An arginine on a helix, with a proline-bearing loop close by, marks this site on a cytochrome c domain-containing protein from Flavobacteriia. The binder is an antibody Fv. Every structure and outcome here comes from computation, and nothing has been measured.

The target, possibly one domain of the full protein: MKTKLTTLAFIFLTLIWTSCSDSDNDEITPDPPPTSGDVTYTNSIKSIVSGNCLSCHGSSPTNGAPMSLTTYTMVKDAALNRGLITLVENGTMPKDGSLSTAQKKAFSDWKSDGYLE

The starting design: VH: EVQLVESGGGLVQPGGSLRLSCAASGFTLSDYYMHWVRQAPGKGLEWVGWINAGSSGTNYADSVKGRFTISADTSKNTAYLQMNSLRAEDTAVYYCARDGYTSSPTTISSPEDFYWGQGTLVTVSS VL: DIQMTQSPSSLSASVGDRVTITCRASQDIDHFLAWYQQKPGKAPKLLIYSADNLKSGVPSRFSGSGSGTDFTLTISSLQPEDFATYYCQQQLLFPWTFGQGTKVEIK

A model of the two together, with the target as the first chain:
């Protein structure tokens, strides 16, 4: 019981932490489904944005933030047309914290994988 | 047809105030970001600030921060630039522009859909 | 602030000439650059967006290239209506900043 519980908790934590390559959870919408190992909005980017960006980029943007980042379409549009990924990679965003190397890589991988939902 | 018509320019003394209007037609103002850009006579273009007309969020260039206020009245489909404590260096043609970036939660922006008004002249002179 | 430096400040050219205008950003702006044309007494008009995309309705003799810090506007065969001032603008960070302009004059 102790060994099985520890193994399940460890595997569950590592899968969440490394969900950039989530192969078992089809959280994607029908357009277009990811291939195994792809970074998607649903499997990676949504949680990074929710944890780090929505204090200023919520449904009512604050602190001079120009846009909301509350939906896939908004985050994709900011990446395509407002330099979201460039600003994340160079550390300009977020203003009040920092993203880990793995989180920054998730954004660059999402771009390379075609901005999948 | 997208149209932007600026008005309210004129001659004003240093320290004075003036309000510019940007009347928009052919689109719903609250769906877009609106910019003010100015051009001093014989000089280049200088960005002044923007408004997200849907949220009323704003941002300003340091040269005008604290003196200028951008606002919008979505019921009149009009953006405004309130200019206070005017200085000689504020003399310029003031343009409003509609950004191609949309505030819609469901639409990807069309960056080529950037439109300018005709401009209105503000002269700050004693 | 991101500074945008255009070169040259002015040039004289004849109808049919190939014209090249350069723009350099003080830091990496990826592809977030626009080119505008402005004629005397008129508002600027968008030519190129996202560094190399031609705005719909702009003649194909106009083209943009570059990414990062170095960008070029090219007019492959200058026409009488192309004598104007051209500006680059970065759209990565506020404040948005423009190059100082390049005036293209008839020789």
């Amino acid at each position: 019981m102790k060994t099985k519980l520890t193994t399940l908790a460890f595997i569950f934590l590592t899968l969440i932490w490394t969900s950039c390559s989530d192969s078992d959870n089809d959280e994607i919408t029908p357009d277009p489904p990811p291939t195994s190992g792809d970074v998607t909005y649903t499997n990676s980017i949504k949680s990074i944005v929710s944890g780090n960006c929505l204090s200023c980029h919520g449904s009512s943007p604050t602190n001079g933030a120009p846009m909301s980042l509350t939906t896939y379409t908004m985050v994709k549009d900011a990446a395509l047309n407002r330099g979201l990924i460039t600003l994340v990679e160079n550390g300009t965003m977020p203003k009040d914290g920092s993203l880990s190397t793995a989180q920054k890589k998730a954004f660059s991988d999402w771009k390379s994988d075609g901005y999948l939902e | 047809e997208v149209q932007l018509v600026e008005s309210g320019g004129g001659l004003v003394q240093p320290g004075g105030s003036l309000r510019l209007s940007c009347a928009a037609s052919g689109f719903t103002l609250s769906d877009y970001y609106m910019h003010w850009v100015r051009q001093a006579p014989g000089k280049g273009l200088e960005w002044v600030g923007w408004i997200n007309a849907g949220s009323s969020g704003t941002n300003y260039a340091d040269s005008v921060k604290g003196r200028f206020t951008i606002s919008a009245d979505t019921s009149k489909n009009t953006a405004y630039l309130q200019m206070n404590s005017l200085r000689a260096e504020d003399t310029a043609v003031y343009y409003c522009a509609r950004d191609g970036y949309t505030s819609s939660p469901t639409t990807i922006s069309s960056p080529e859909d950037f439109y300018w008004g005709q401009g209105t002249l503000v002269t700050v002179s004693s | 602030d991101i500074q945008m430096t255009q070169s040259p400040s002015s040039l004289s050219a004849s109808v049919g000439d190939r014209v090249t205008i350069t723009c350099r950003a003080s830091q990496d702006i990826d592809h977030f650059l626009a080119w505008y044309q402005q004629k005397p007494g008129k508002a600027p008009k968008l030519l190129i967006y996202s560094a190399d995309n031609l705005k719909s309705g702009v003649p194909s003799r106009f083209s943009g290239s570059g990414s990062g810090t170095d960008f070029t506007l090219t007019i492959s065969s200058l026409q009488p209506e192309d004598f104007a001032t051209y500006y680059c603008q970065q759209q990565l960070l506020f404040p948005w900043t423009f190059g100082q302009g390049t005036k293209v004059e008839i020789k």

H: and L: mark the binder's heavy and light chains, and residues without a prefix belong to the target. Numbering is sequential along each chain, with no antibody numbering scheme.

At the start, the arginine, R82, forms a salt bridge with H:D99. CDR-H3 lies along the helical stretch from T73 to R82, H:Y33 and H:W50 meet the loop at P66, and the light chain covers G83, T86 and L87. Each step edits the baseline, the best design so far.

## Step 1

Were the binder to carry H:Y101G, L:F32Y and L:L93Y, how would it fare? Likely on par with the baseline, which stays.

H:Y101 in CDR-H3 rests against M67, D77, A78, N81 and R82, whereas glycine only grazes R82. Tyrosine at L:32 keeps N81 and G83 but gives up L80 and R82. In CDR-L3, L:Y93 retains L87, reaches T92 and hydrogen-bonds to N90. The pose shifts, and L:D30 loses its salt bridge with K111. The new contacts may offset the losses.

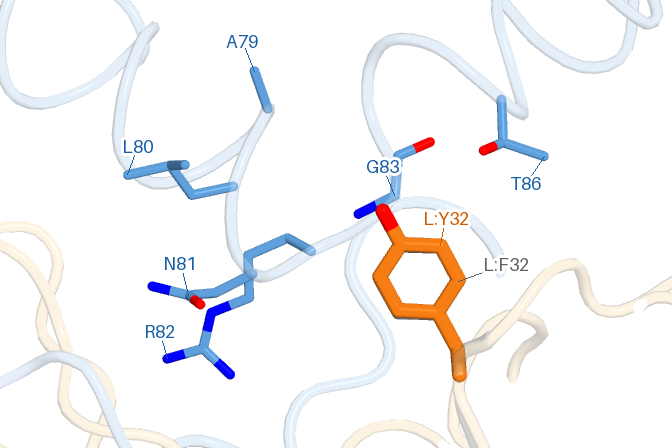
L:F32Y near L80, N81, R82 and G83, with the old binder overlaid on the new pose, the old side chain gray, the new one orange and target residues blue. Each close-up shows one of several predicted models, with close polar atoms joined by dashes; the description keeps to bonds found in a majority of the models.

## Step 2

Would the H:P105D, H:I108T, H:F114I variant bind less well than the baseline? Yes, far less well by prediction, so it is dropped.

All three positions are in CDR-H3. H:P105 touches M74 and makes a backbone hydrogen bond to T71, H:I108 lies across T73, K76, D77 and L80, and H:F114 has no stable contact. The variant cannot be placed reliably, so its contacts are unknown. Putting polar groups where nonpolar ones cover the helix is a plausible cause.

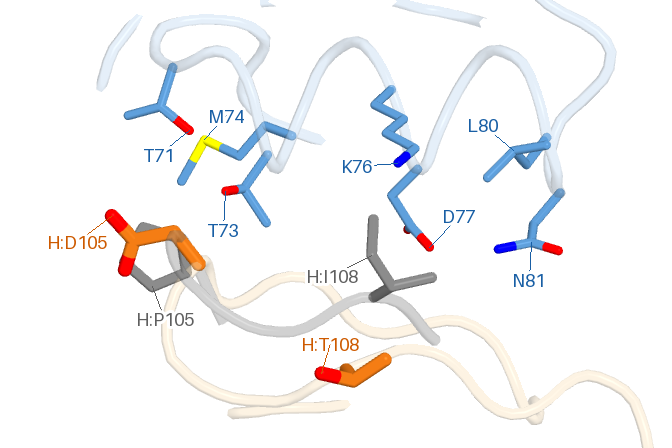
H:P105D and H:I108T with T71, T73, M74, K76, D77 and L80.

## Step 3

Would H:P105G with H:P111L be a setback? No, it is a predicted advance and becomes the baseline.

Glycine at H:105 gives up the bond to T71 and only brushes M74, while H:I108 loses T73. Leucine at H:111 sits against N81 as proline did, and H:S109 gains a backbone hydrogen bond to N81. Removing the prolines may let CDR-H3 settle differently on the helix, though neither edit is tested alone.

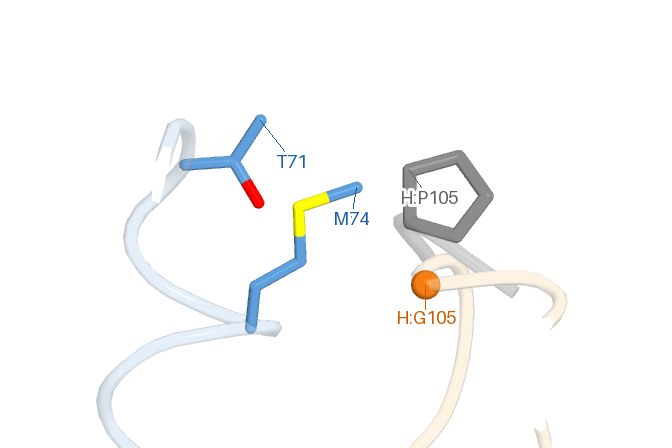
H:P105G beside T71 and M74.

## Step 4

How would a binder carrying H:Y33E, H:D99Y and H:T102R fare? Likely far worse than the baseline, which stands.

In CDR-H1, H:Y33 leans on P66 and hydrogen-bonds to its backbone. Glutamate abandons both interactions and forms a salt bridge with R82, while tyrosine at H:99 trades the original bridge for simple contact with that arginine. H:102 holds no steady contact before or after. Relocating the bridge apparently cannot make up for losing the hold on P66.

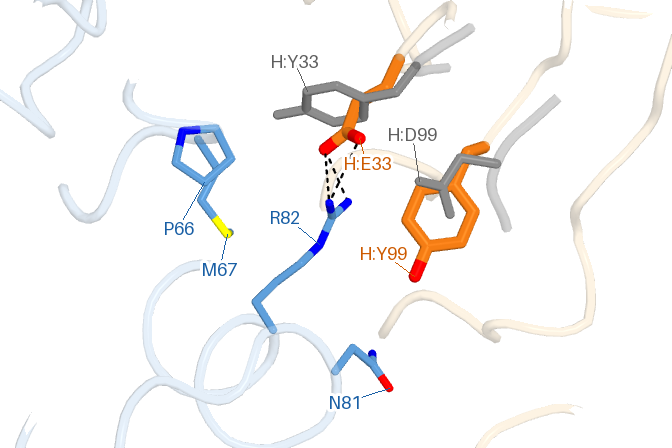
H:Y33E and H:D99Y with P66, M67, N81 and R82.

## Step 5

Would the H:N59Y, H:Y101M, H:S109K variant bind less well? Yes, it is predicted to bind much less well, and is set aside.

H:S109 hydrogen-bonds to D77 through both side chain and backbone, and to N81 through its backbone. Lysine makes none of these bonds, despite a charge that could complement D77. Methionine at H:101 keeps M67, D77 and R82 but loses A78 and N81. H:59 loses a faint touch on G64, and L:F32 leaves R82. Since step 1 tolerates glycine at H:101, albeit with other edits, the lysine is the stronger suspect.

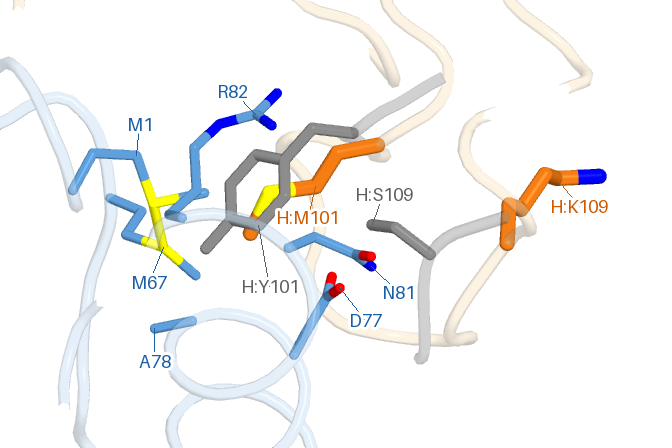
H:Y101M and H:S109K near M67, D77, A78, N81 and R82, with the old binder overlaid on the new pose.

## Step 6

Would H:W50D, H:D99E and L:F32Q set the binder back? Yes, predicted binding worsens sharply, and the baseline is kept.

In the baseline, H:W50 in CDR-H2 covers A65 and P66, H:D99 pairs with R82, and L:F32 in CDR-L1 lies over N81, R82 and G83. No trustworthy pose emerges for the variant. Glutamate preserves the charge, so losing the broad aromatic surfaces is a reasonable explanation, though the longer acid could also fit poorly.

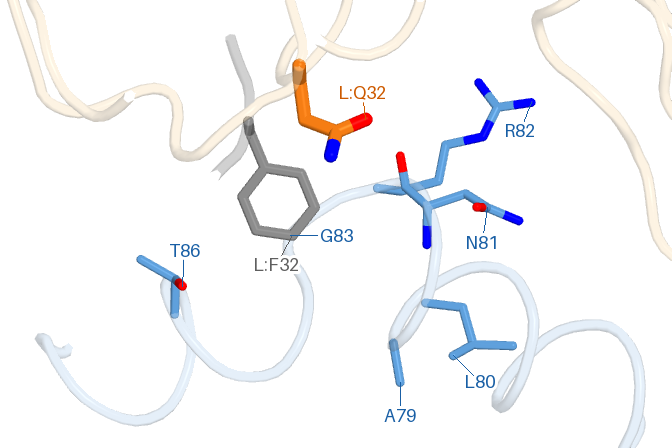
L:F32Q with L80, N81, R82 and G83.

## Step 7

With H:T107S, H:S109G and H:L111I, how would the binder compare? Likely far below the baseline, so none is kept.

H:107 has only marginal contact either way, and isoleucine at H:111 still meets N81. Glycine at H:109 preserves the backbone bonds but has no hydroxyl to offer D77. The pose moves: H:Y101 loses M67, A78 and N81, while H:Y33 gains R82 and H:I108 regains T73. The serine hydroxyl may help fix the loop's position, although a branched side chain at H:111 could also disturb it.

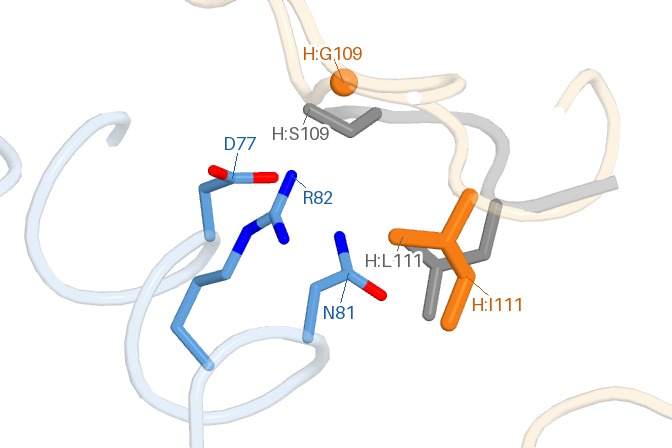
H:S109G and H:L111I with D77, N81 and R82.

## Step 8

Would the H:N59G, H:S103N, H:G105P variant bind less well? No, it is expected to bind better, and all three edits enter the baseline.

Serine at H:103 has no lasting contact, but asparagine reaches M67 and hydrogen-bonds to the backbone of S68. An amide suits the exposed backbone of a loop. The restored H:P105 meets M74 again and makes a backbone bond to T73. These gains seem to outweigh the loss of H:59's faint touch on G64, H:Y101's contact with A78 and H:S109's bond to N81.

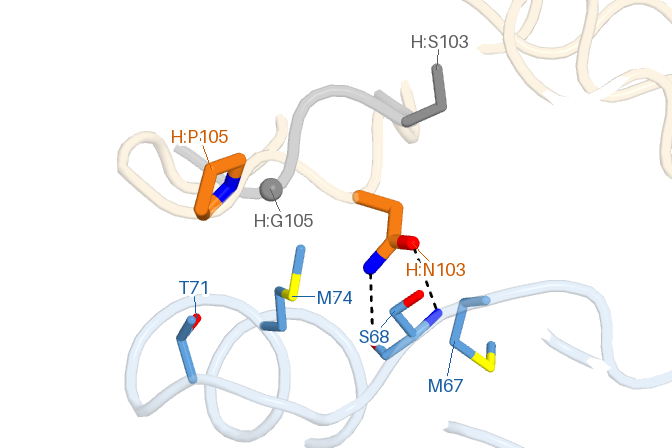
H:G105P and H:S103N with M67, S68, T71 and M74.

## Step 9

Would H:N103D, L:H31N and L:L92M be a move backward? Yes, modelled binding worsens, and the baseline holds.

Aspartate at H:103 keeps the contacts with M67 and S68, and H:Y101 regains A78. The visible losses are on the light chain. Methionine at L:92 keeps T86 and L87 but not G83, L:31 no longer brushes L80, and L:D30 loses its hydrogen bond to T86. That looser fit may explain the result, though the added charge could contribute.

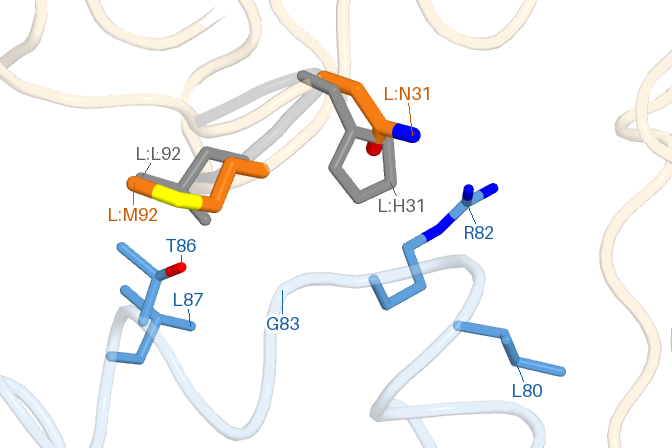
L:L92M and L:H31N with L80, G83, T86 and L87.

## Step 10

Were the binder given H:N52H and H:I108K, how would it do? Likely worse than the baseline, so both edits are discarded.

H:52 loses only a glancing contact with P66. Lysine at H:108, however, keeps none of isoleucine's contacts with T73, K76, D77 and L80. The backbone bonds from H:P105 to T73 and from H:S109 to D77 also vanish. A compact hydrophobic side chain probably seats this part of CDR-H3, whereas lysine favors water and may be repelled by K76.

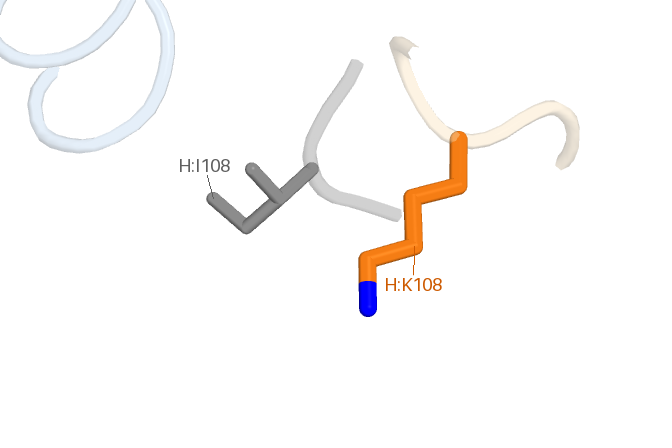
H:I108K, with the old binder overlaid on the new pose and no target residue near enough to draw.

## Step 11

Would the H:N52R, H:S55Y, H:G57A variant bind less well? No, the prediction is that it binds better, and it becomes the baseline.

All three edits are in CDR-H2. Tyrosine at H:55 reaches P61, which serine does not, and aromatic rings pair well with proline. H:N103 also gains closer contact with S68. Neither H:R52 nor H:A57 engages the target steadily, so the tyrosine is the likeliest contributor, although indirect effects remain possible.

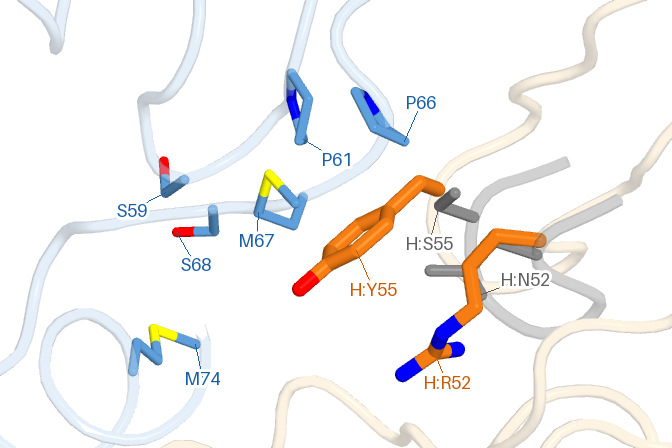
H:S55Y and H:N52R with S59, P61, P66 and S68.

## Step 12

Would H:Y33H with H:L111T cost the binder ground? Yes, its predicted binding is weaker, and the baseline remains.

Histidine preserves the hydrogen bond to the P66 backbone but no longer rests against that proline. Threonine at H:111 still touches N81, which H:Y101 now also reaches. Together with step 4, this suggests that tyrosine's larger ring matters alongside its hydrogen bond, though the smaller, more polar threonine may share the cost.

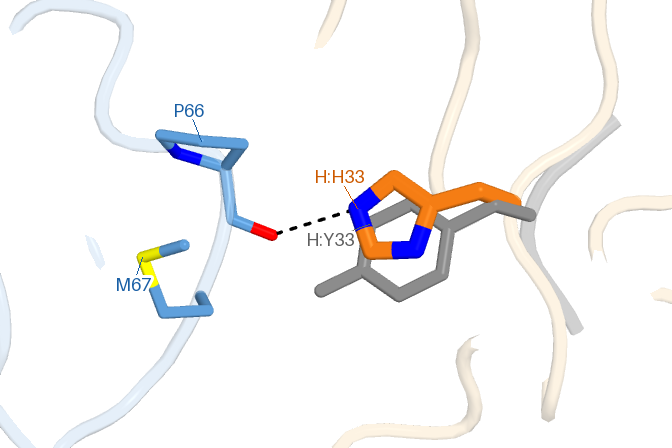
H:Y33H beside P66 and M67.

## Step 13

How would the binder fare with H:N103S and H:L111Y? Likely far worse than the baseline, so the pair is rejected.

H:N103 by now contacts M67, S68 and M74. The shorter serine only skims them and loses the bond to S68. Tyrosine at H:111 scarcely meets N81, perhaps being too bulky for leucine's place. New contacts from H:Y101 to N81 and from L:D30 to T86 evidently do not compensate.

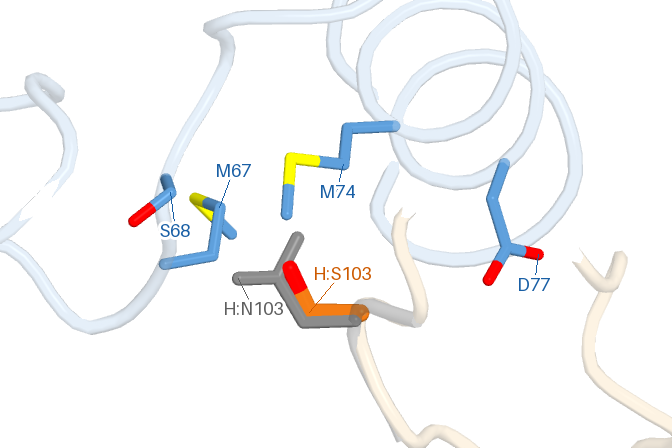
H:N103S with M67, S68, M74 and D77.

## Step 14

Would the H:S109R, H:L111N variant bind less well? Yes, less well in the prediction, and the baseline is unchanged.

Asparagine at H:111 keeps its contact with N81 and adds a hydrogen bond. But arginine at H:109, like lysine earlier, loses the bonds to D77 and forms no salt bridge. H:I108 also leaves L80, and L:F32 leaves R82. A long side chain here probably keeps the loop from lying close to the helix.

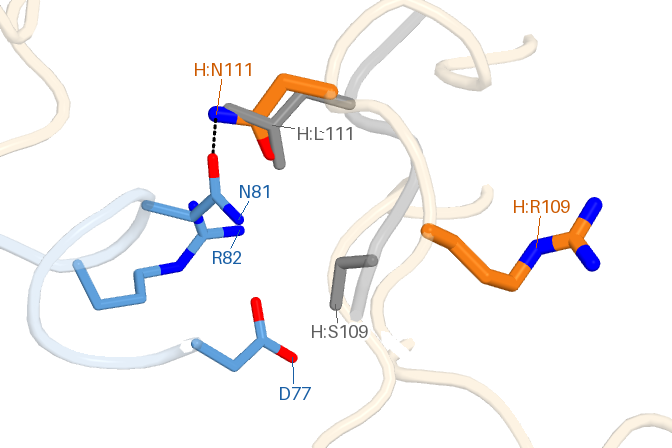
H:L111N and H:S109R with D77, N81 and R82.

## What the target wants

The best design is the one from step 11, predicted to bind far better than the start and with a confidently modelled interface. It carries H:N52R, H:S55Y, H:G57A, H:N59G, H:S103N and H:P111L.

Its sequence: VH: EVQLVESGGGLVQPGGSLRLSCAASGFTLSDYYMHWVRQAPGKGLEWVGWIRAGYSATGYADSVKGRFTISADTSKNTAYLQMNSLRAEDTAVYYCARDGYTNSPTTISSLEDFYWGQGTLVTVSS VL: DIQMTQSPSSLSASVGDRVTITCRASQDIDHFLAWYQQKPGKAPKLLIYSADNLKSGVPSRFSGSGSGTDFTLTISSLQPEDFATYYCQQQLLFPWTFGQGTKVEIK

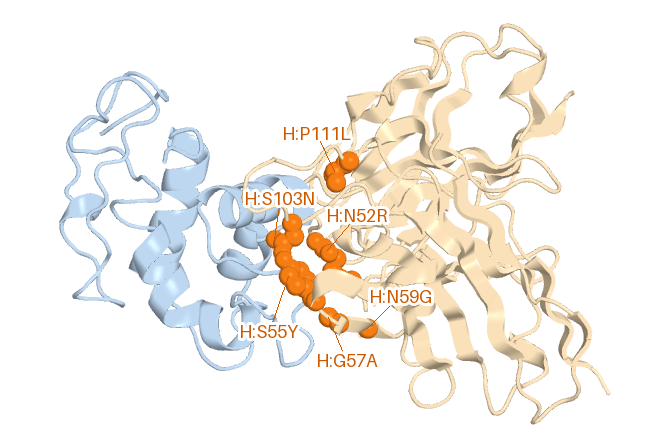
The whole final complex, with the target pale blue, the binder pale orange and side chains that differ from the start as orange spheres.

Because edits come in groups, each position's role is an inference. On the helical stretch, the predictions favor an aspartate at H:99 for R82, a small hydroxyl at H:109 for D77, isoleucine at H:108 across T73 to L80, and leucine at H:111 against N81. Proline at H:105 fits M74, though glycine also appears in an improved design.

On the target's loop, they favor aromatic rings at H:33 and H:50 for P66 and at H:55 for P61, with asparagine at H:103 for the S68 backbone. In the light chain, they favor keeping L:F32 over L80 to G83, L:L92 against G83, T86 and L87, and L:D30 paired with T86 and K111.

The predictions argue against long basic side chains at H:109, polar ones at H:108, and acids in place of the rings on P66. Close fit appears to count for more here than adding a charge that looks complementary.